# Nanobody variants against a DUF5753 domain-containing protein

The target was a DUF5753 domain-containing protein from Thermomonosporaceae, possibly a single domain of it.

Target sequence: MGEVLRAERAILLLRTRTGRKTTIRYLDTLAVALRPQGWRFVKLYRPAPIPLLRVYANGTEEIGIVVSVLATPGGTWGYHEARRGRRGYLSPCGDAKAAAEVVDGLLKHRMYPSTW

Starting nanobody: EVQLVESGGGVVQPGGSLRLSCAASGFTLSKYTSYWYRQAAGIERELIASILRSGSTYYVDSVKGRFTISRDNSENTMYLQMNSLRAEDTGLYYCAKSPLYIDGGRFYISGGYEVWGQGTLVTVSS

Computed backbone of the complex, before any changes:
């Protein structure tokens, strides 16, 4: 049972690494969709084995998210919060406008969090 | 237990219409972004429509103007109205829910992947 799960994760990692051009394309389309909403971004494609897109608020670098694209089960791709790895799934790739709305909502919530 | 059950598939002639249903149980559908995917033989599963928690809807170009995603929160059910069907629309249709949700004003990333149903078959043939 544990061996089957580890094999699945290894296959997904391999698909992610061999699909680098696909992951960059999905990050680029997300960046385009985020631009009208006023977010700033930095493309960190070369320094990491998995390309990253940093998205942050104008005027502060402390509020933001780093997004990656990973292969997901079912032959699909997903946007993830990079620091959470596979546990950071946010939205499927394939519709950057839908994904941008998810990211925008998450970032706005981080800017104006609920008080306890 | 979280479950999604698709229904409404069948055989239809080109130009016809079908309405697919996705009944959710074990969770409140409106707290999550939900999706329709399709998979034709020999190709990877394709995202075709999304309905976000806000109610905003998004479509890929190949179905825009022909398909409508909607949600009935009182029935905890999502729908896909498919009009002007084409042979290329033949495939297995899945609904799915995102693991990302809002509770108490906070976003939660649950650490899982999308949950899918078993799918419902749509065949468009003359």
């Amino acid at each position: 049972m544990g061996e089957v799960l580890r094999a699945e994760r290894a296959i997904l990692l391999l698909r992610t690494r061999t699909g680098r051009k696909t992951t960059i394309r999905y990050l680029d389309t997300l960046a385009v969709a985020l631009r009208p909403q006023g977010w700033r971004f930095v493309k960190l494609y070369r320094p990491a084995p998995i390309p990253l897109l940093r998205v942050y608020a104008n005027g502060t670098e402390e509020i933001g998210i780093v997004v990656s694209v990973l292969a997901t089960p079912g032959g699909t791709w997903g946007y993830h919060e990079a620091r959470r790895g596979r546990r950071g799934y946010l939205s499927p790739c394939g519709d950057a406008k839908a994904a941008a709305e998810v990211v925008d909502g998450l970032l706005k919530h981080r800017m104006y969090p609920s008080t306890w | 237990e979280v479950q999604l059950v698709e229904s409404g598939g069948g055989v239809v002639q080109p130009g016809g219409s079908l309405r697919l249903s996705c009944a959710a149980s074990g969770f409140t559908l409106s707290k999550y972004t939900s999706y329709w995917y399709r998979q034709a033989a020999g190709i990877e599963r394709e995202l075709i429509a999304s309905i976000l928690r806000s109610g905003s809807t998004y479509y890929v170009d190949s179905v825009k103007g022909r398909f409508t995603i909607s949600r009935d929160n009182s029935e905890n059910t999502m729908y896909l109205q498919m009009n002007s069907l084409r042979a290329e629309d033949t495939g297995l249709y899945y609904c799915a829910k995102s693991p990302l949700y809002i509770d108490g004003g906070r976003f939660y990333i649950s650490g899982g992947y999308e949950v899918w149903g078993q799918g419902t078959l749509v065949t468009v043939s003359s």

Residues are numbered sequentially along each chain, not by an antibody scheme. The target site combined a helix bearing Lys97, Ala98, Glu101, Val102, Gly105, Leu106 and His109 with neighbouring loops and strands around Pro73, Tyr89 and Pro92. The binder's CDR2 lay against the helix, CDR1 met Pro92, and CDR3 spanned both regions. All structures and outcomes described here were predicted by a model, and none was measured.

## The loops and strands beside the helix

Variant 1 carried p.Tyr113Asn in CDR3. The binder's tyrosine had rested against target Thr72, Pro73 and Tyr89 and hydrogen-bonded to Arg86. Predicted binding was sharply reduced relative to the start. The model could not place the variant reliably, perhaps because a small amide could not cover the surface that the ring had.

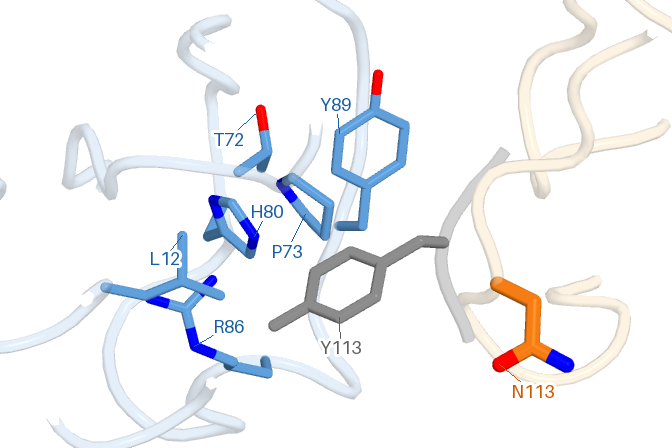
Binder mutation p.Tyr113Asn is shown near target Thr72, Pro73, Arg86 and Tyr89, with the old side chain gray, the new one orange and target residues blue. Here and below, any dashes link polar atoms that lie close in one sampled model; the text counts only contacts that most of the models share.

Variant 2 combined p.Tyr35Ser in CDR1 with p.Gly105His in CDR3. Binder Tyr35 had contacted target Pro92, and the glycine backbone had hydrogen-bonded to target His109. By the model, this variant was far less likely to bind than the start, and no dependable pose emerged. Losing the ring against proline or restricting the glycine's backbone could each have been responsible.

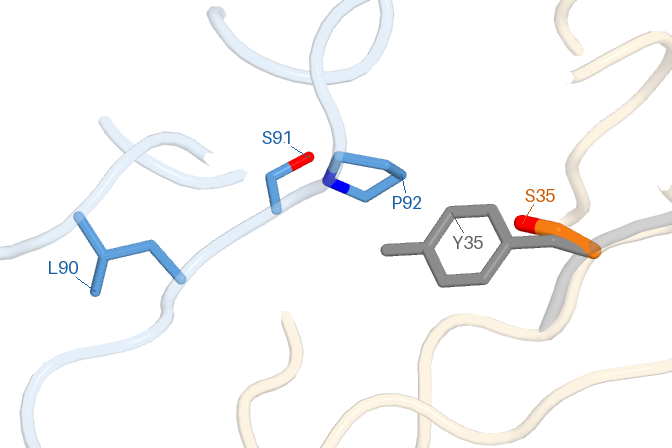
The p.Tyr35Ser mutation is shown near target Leu90, Ser91 and Pro92, with the variant laid onto the earlier design's pose.

## The helix face and target Tyr89

Variant 3 paired p.Tyr58His in CDR2 with p.Phe107Tyr in CDR3. Binder Tyr58 had touched target Asp95, Lys97 and Ala98 and hydrogen-bonded to Glu101, while Phe107 had covered target Gly105, Leu106 and His109. Predicted binding improved, and both mutations were carried forward.

His58 kept the tyrosine's contacts except target Asp95. Tyr107 exchanged target His109 for Val102. Elsewhere, binder Ile109 gained target Glu81, and binder Trp116 lost target Pro73. The pair may have fitted the helix better, although this variant could not separate their contributions.

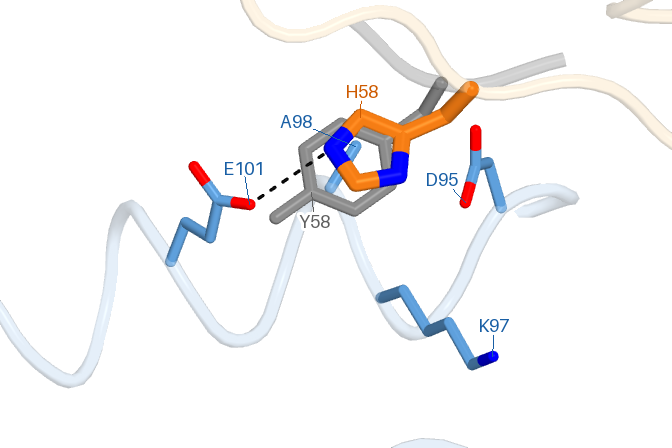
The p.Tyr58His mutation is shown with target Asp95, Lys97, Ala98 and Glu101.

Variant 4 introduced p.Pro99Thr in CDR3, where the proline had leaned on target Tyr89. It was far inferior by the score to the best design so far and had no reliable pose. Proline both stiffens a backbone and sits well against aromatic rings, and threonine may have failed in either role.

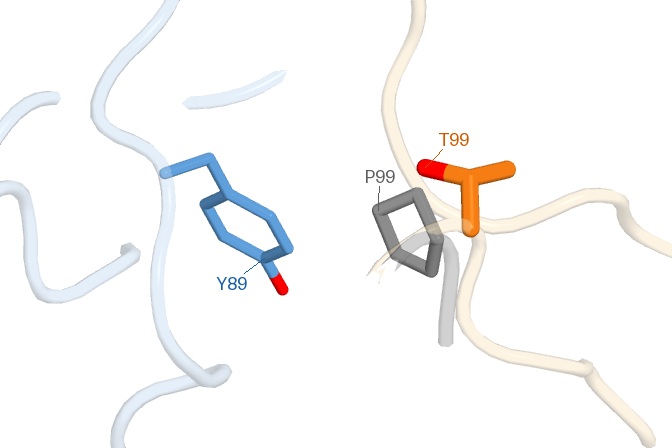
The p.Pro99Thr mutation is shown beside target Tyr89.

Variant 5 changed adjacent CDR3 residues through p.Tyr113Glu and p.Glu114Asp. In the best design so far, Tyr113 touched target Thr72, Pro73, His80 and Tyr89, with a hydrogen bond to His80. Glu114 lay against target Tyr89 and hydrogen-bonded to it. Predicted binding was greatly reduced, and the model found no convincing placement. Loss of the ring would fit variant 1, but the shorter acid at 114 could also have contributed.

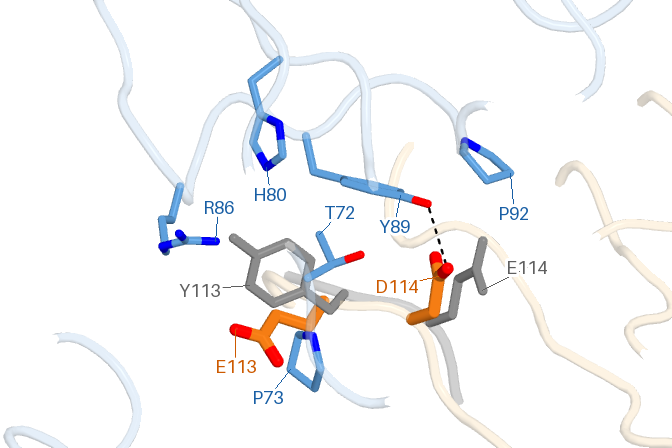
The p.Tyr113Glu and p.Glu114Asp mutations are shown with target Thr72, Pro73, His80 and Tyr89.

Variant 6 carried p.Glu114Leu, replacing the carboxylate that had hydrogen-bonded to target Tyr89. The model rated it more likely to bind, and it became the best design so far. Leu114 still touched Tyr89, suggesting that a nonpolar surface against this ring was worth more than the hydrogen bond. Binder Ser54 also gained a hydrogen bond to target Glu101 and binder Trp116 reached target Thr76, while Tyr113 lost contact with target Tyr89.

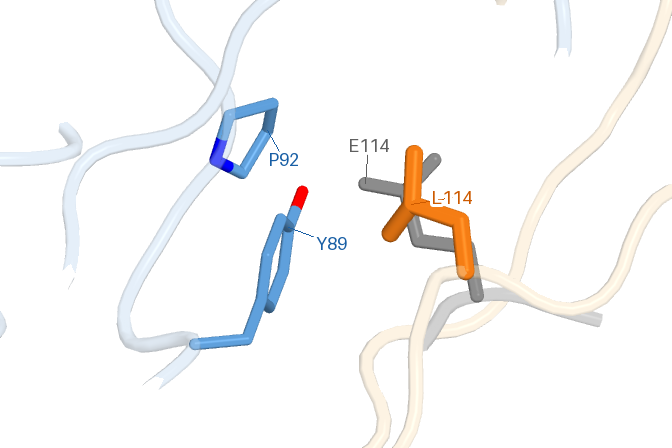
The p.Glu114Leu mutation is shown with target Tyr89 and Pro92.

## The helix around target Glu101 and Val102

Variant 7 restored the starting residue with p.Tyr107Phe. The tyrosine had been touching target Gly105 and Leu106. Predicted binding was essentially unchanged, so Tyr107 stayed. Phenylalanine held both contacts and added target His109, while binder Ser54 lost its bond to target Glu101. The hydroxyl appeared dispensable, hinting that His58 had mattered more in variant 3, although the background differed.

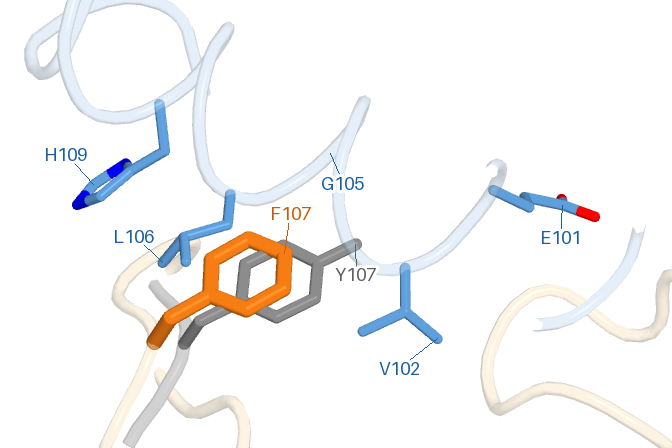
The p.Tyr107Phe mutation is shown with target Glu101, Val102, Gly105, Leu106 and His109.

Variant 8 introduced p.Thr33Leu in CDR1, where threonine had made no consistent target contact. It proved far superior by the score and became the best design so far.

Leu33 itself only grazed target Val102. Binder Leu52 gained target Ala98, Ile109 gained target Leu106, and Arg106 hydrogen-bonded to target His109. The hydrogen bond from binder Gly105 to His109 was lost, as was that from binder Ser54 to target Glu101. A larger nonpolar side chain may have helped seat the neighbouring loops, since its own light contact hardly explained so large a gain.

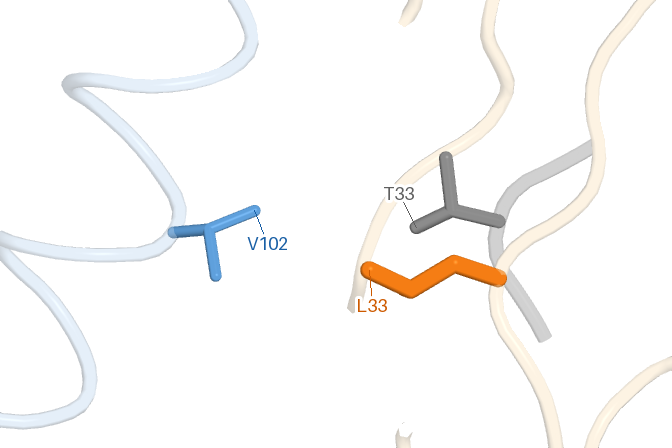
The p.Thr33Leu mutation is shown beside target Val102.

Variant 9 combined p.Leu52Arg and p.Arg53Gln in CDR2. Leu52 had covered target Ala98, Glu101 and Val102, whereas Arg53 had only brushed target Glu101, Gly105 and Trp116. Predicted binding was strongly reduced.

Arg52 formed a salt bridge with target Glu101 but gave up Ala98 and Val102, Gln53 made no lasting contact, and binder Ser56 lost its bond to Glu101. Binder Glu44 gained a salt bridge to target Arg15, and Leu100 met target Val102. The new charge pairs may not have repaid the lost nonpolar packing, though neither mutation was tested alone.

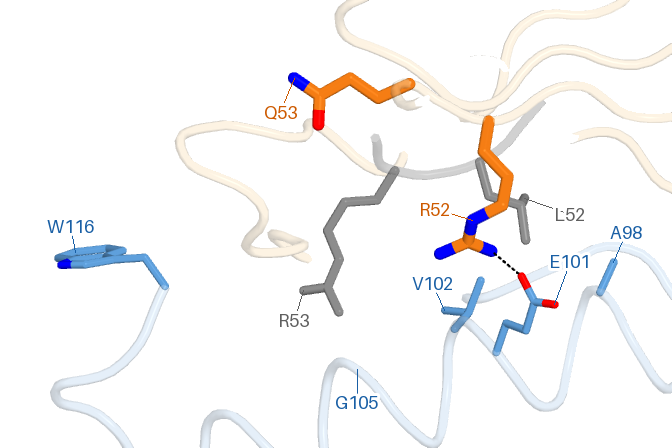
The p.Leu52Arg and p.Arg53Gln mutations are shown with target Ala98, Glu101, Val102, Gly105 and Trp116.

## Polar contacts at target Arg87, Glu101 and His109

Variant 10 carried p.Gly111Glu in CDR3, where glycine had made a backbone-to-backbone hydrogen bond with target Arg87. It was about as likely to bind, by the model, and was not retained. Glu111 instead touched Arg87 and formed a salt bridge with it. Target Glu101 switched polar partners from binder Ser56 and His58 to Arg53 and Tyr107. These exchanges probably cancelled out.

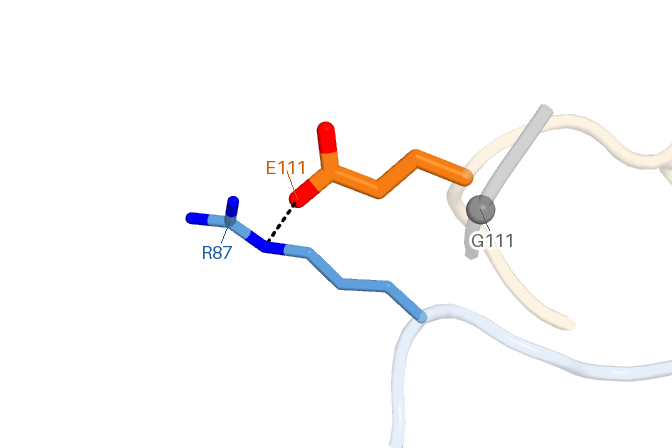
The p.Gly111Glu mutation is shown beside target Arg87.

Variant 11 joined p.Ser56Asn in CDR2 with p.Arg106Thr in CDR3. The serine had hydrogen-bonded to target Glu101, and the arginine had both touched and hydrogen-bonded to target His109. By the score it was about level with the best design so far, which stayed in place.

Asn56 had no steady contact, and Thr106 touched His109 without the bond. Target Glu101 again took binder Arg53 and Tyr107 as partners and lost its bond to His58, so substitute bonds may have offset the losses.

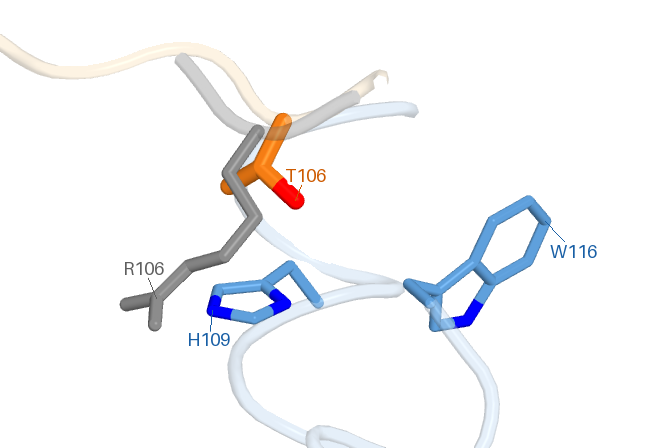
The p.Arg106Thr mutation is shown with target His109 and Trp116.

Variant 12 introduced p.Arg53Asn, shortening a CDR2 side chain that had skimmed target Glu101, Gly105 and Trp116. Predicted binding showed no clear change, and the arginine was kept. Asn53 lightly touched target Glu101, binder Leu100 gained target Leu90, and Leu52 lost target Val102. Arginine seemed unnecessary here, which pointed to position 52 as the likelier cause of the decline in variant 9.

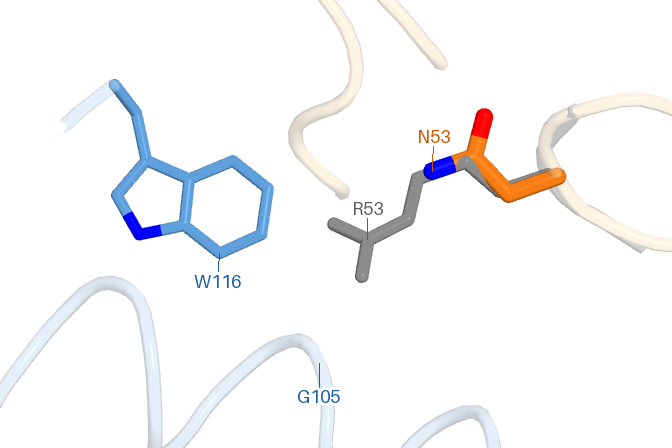
The p.Arg53Asn mutation is shown with target Gly105 and Trp116.

## From target Leu90 to the helix

Variant 13 carried p.Leu100Phe in CDR3, where leucine had made only glancing contacts with target Tyr89, Leu90 and Val102. The model judged it much less likely to bind. Phe100 pressed against target Leu90, but binder Tyr107 lost target Val102, and Ile109 lost target Glu81 and Gly88. The rigid ring was probably too bulky for this space and displaced other parts of CDR3.

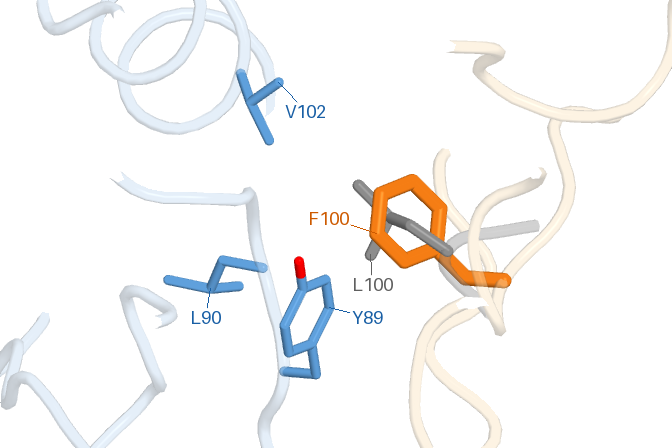
The p.Leu100Phe mutation is shown with target Tyr89, Leu90 and Val102.

Variant 14 introduced p.Leu52Ile at the CDR2 residue covering target Ala98, Glu101 and Val102. It was roughly equivalent by the score, so leucine remained. Ile52 kept the Glu101 and Val102 contacts but not Ala98, suggesting that nonpolar character and size mattered more than branching.

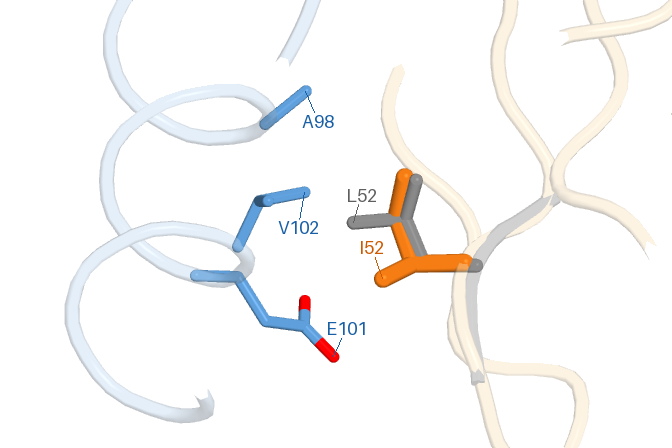
The p.Leu52Ile mutation is shown with target Ala98, Glu101 and Val102.

Variant 15 carried p.Ser56Asn alone, replacing the serine that had hydrogen-bonded to target Glu101. Predicted binding was effectively unchanged, and the mutation was not kept. Asn56 made no persistent contact, and binder Leu100 took over from Leu52 against target Val102. As in variant 11, binder Arg53 and Tyr107 bonded to target Glu101 in place of Ser56 and His58, suggesting an adaptable polar network.

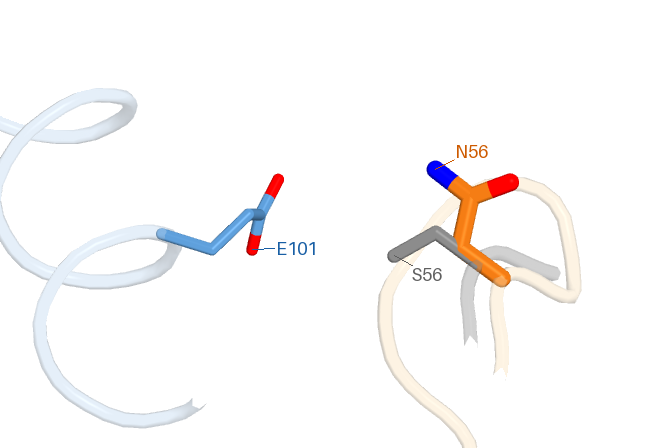
The p.Ser56Asn mutation is shown beside target Glu101.

## The whole interface

The best design overall was variant 8, carrying p.Thr33Leu, p.Tyr58His, p.Phe107Tyr and p.Glu114Leu. Its predicted binding was greatly improved over the start, and its interface was modelled with confidence.

Final nanobody: EVQLVESGGGVVQPGGSLRLSCAASGFTLSKYLSYWYRQAAGIERELIASILRSGSTHYVDSVKGRFTISRDNSENTMYLQMNSLRAEDTGLYYCAKSPLYIDGGRYYISGGYLVWGQGTLVTVSS

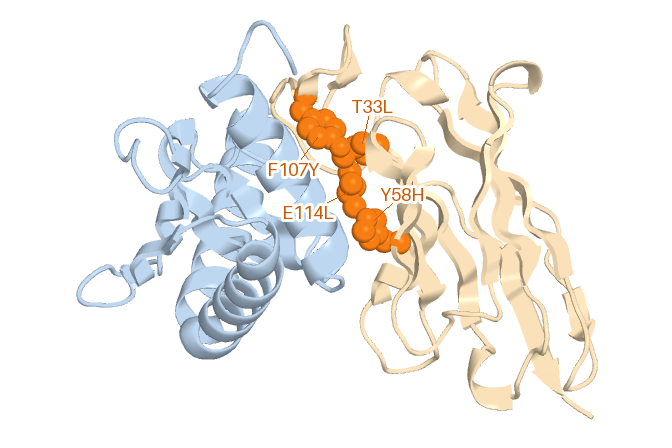
The final complex is shown with the target pale blue, the binder pale orange and side chains that differ from the start as orange spheres.

Against the target helix, the predictions favored medium-sized nonpolar side chains on the binder: leucine at 33 and leucine or isoleucine at 52. Either tyrosine or phenylalanine served at 107. Binder His58 and Ser56 supplied hydrogen bonds to target Glu101, although other partners did about as well.

Against the loops and strands, the favored binder placed Pro99 and Leu114 on target Tyr89, the Tyr113 ring on target Thr72 and Pro73, and Tyr35 on target Pro92. Binder Ile109, which was never varied, bridged this region and the helix.

The polar substitutions tried at binder positions 53, 56, 106 and 111 offered no clear advantage. The predictions argued against replacing Tyr113 or Pro99 with polar residues and against enlarging Leu100 to phenylalanine. With less certainty, because the mutations came in pairs, they also disfavored arginine at 52, serine at 35 and histidine at 105.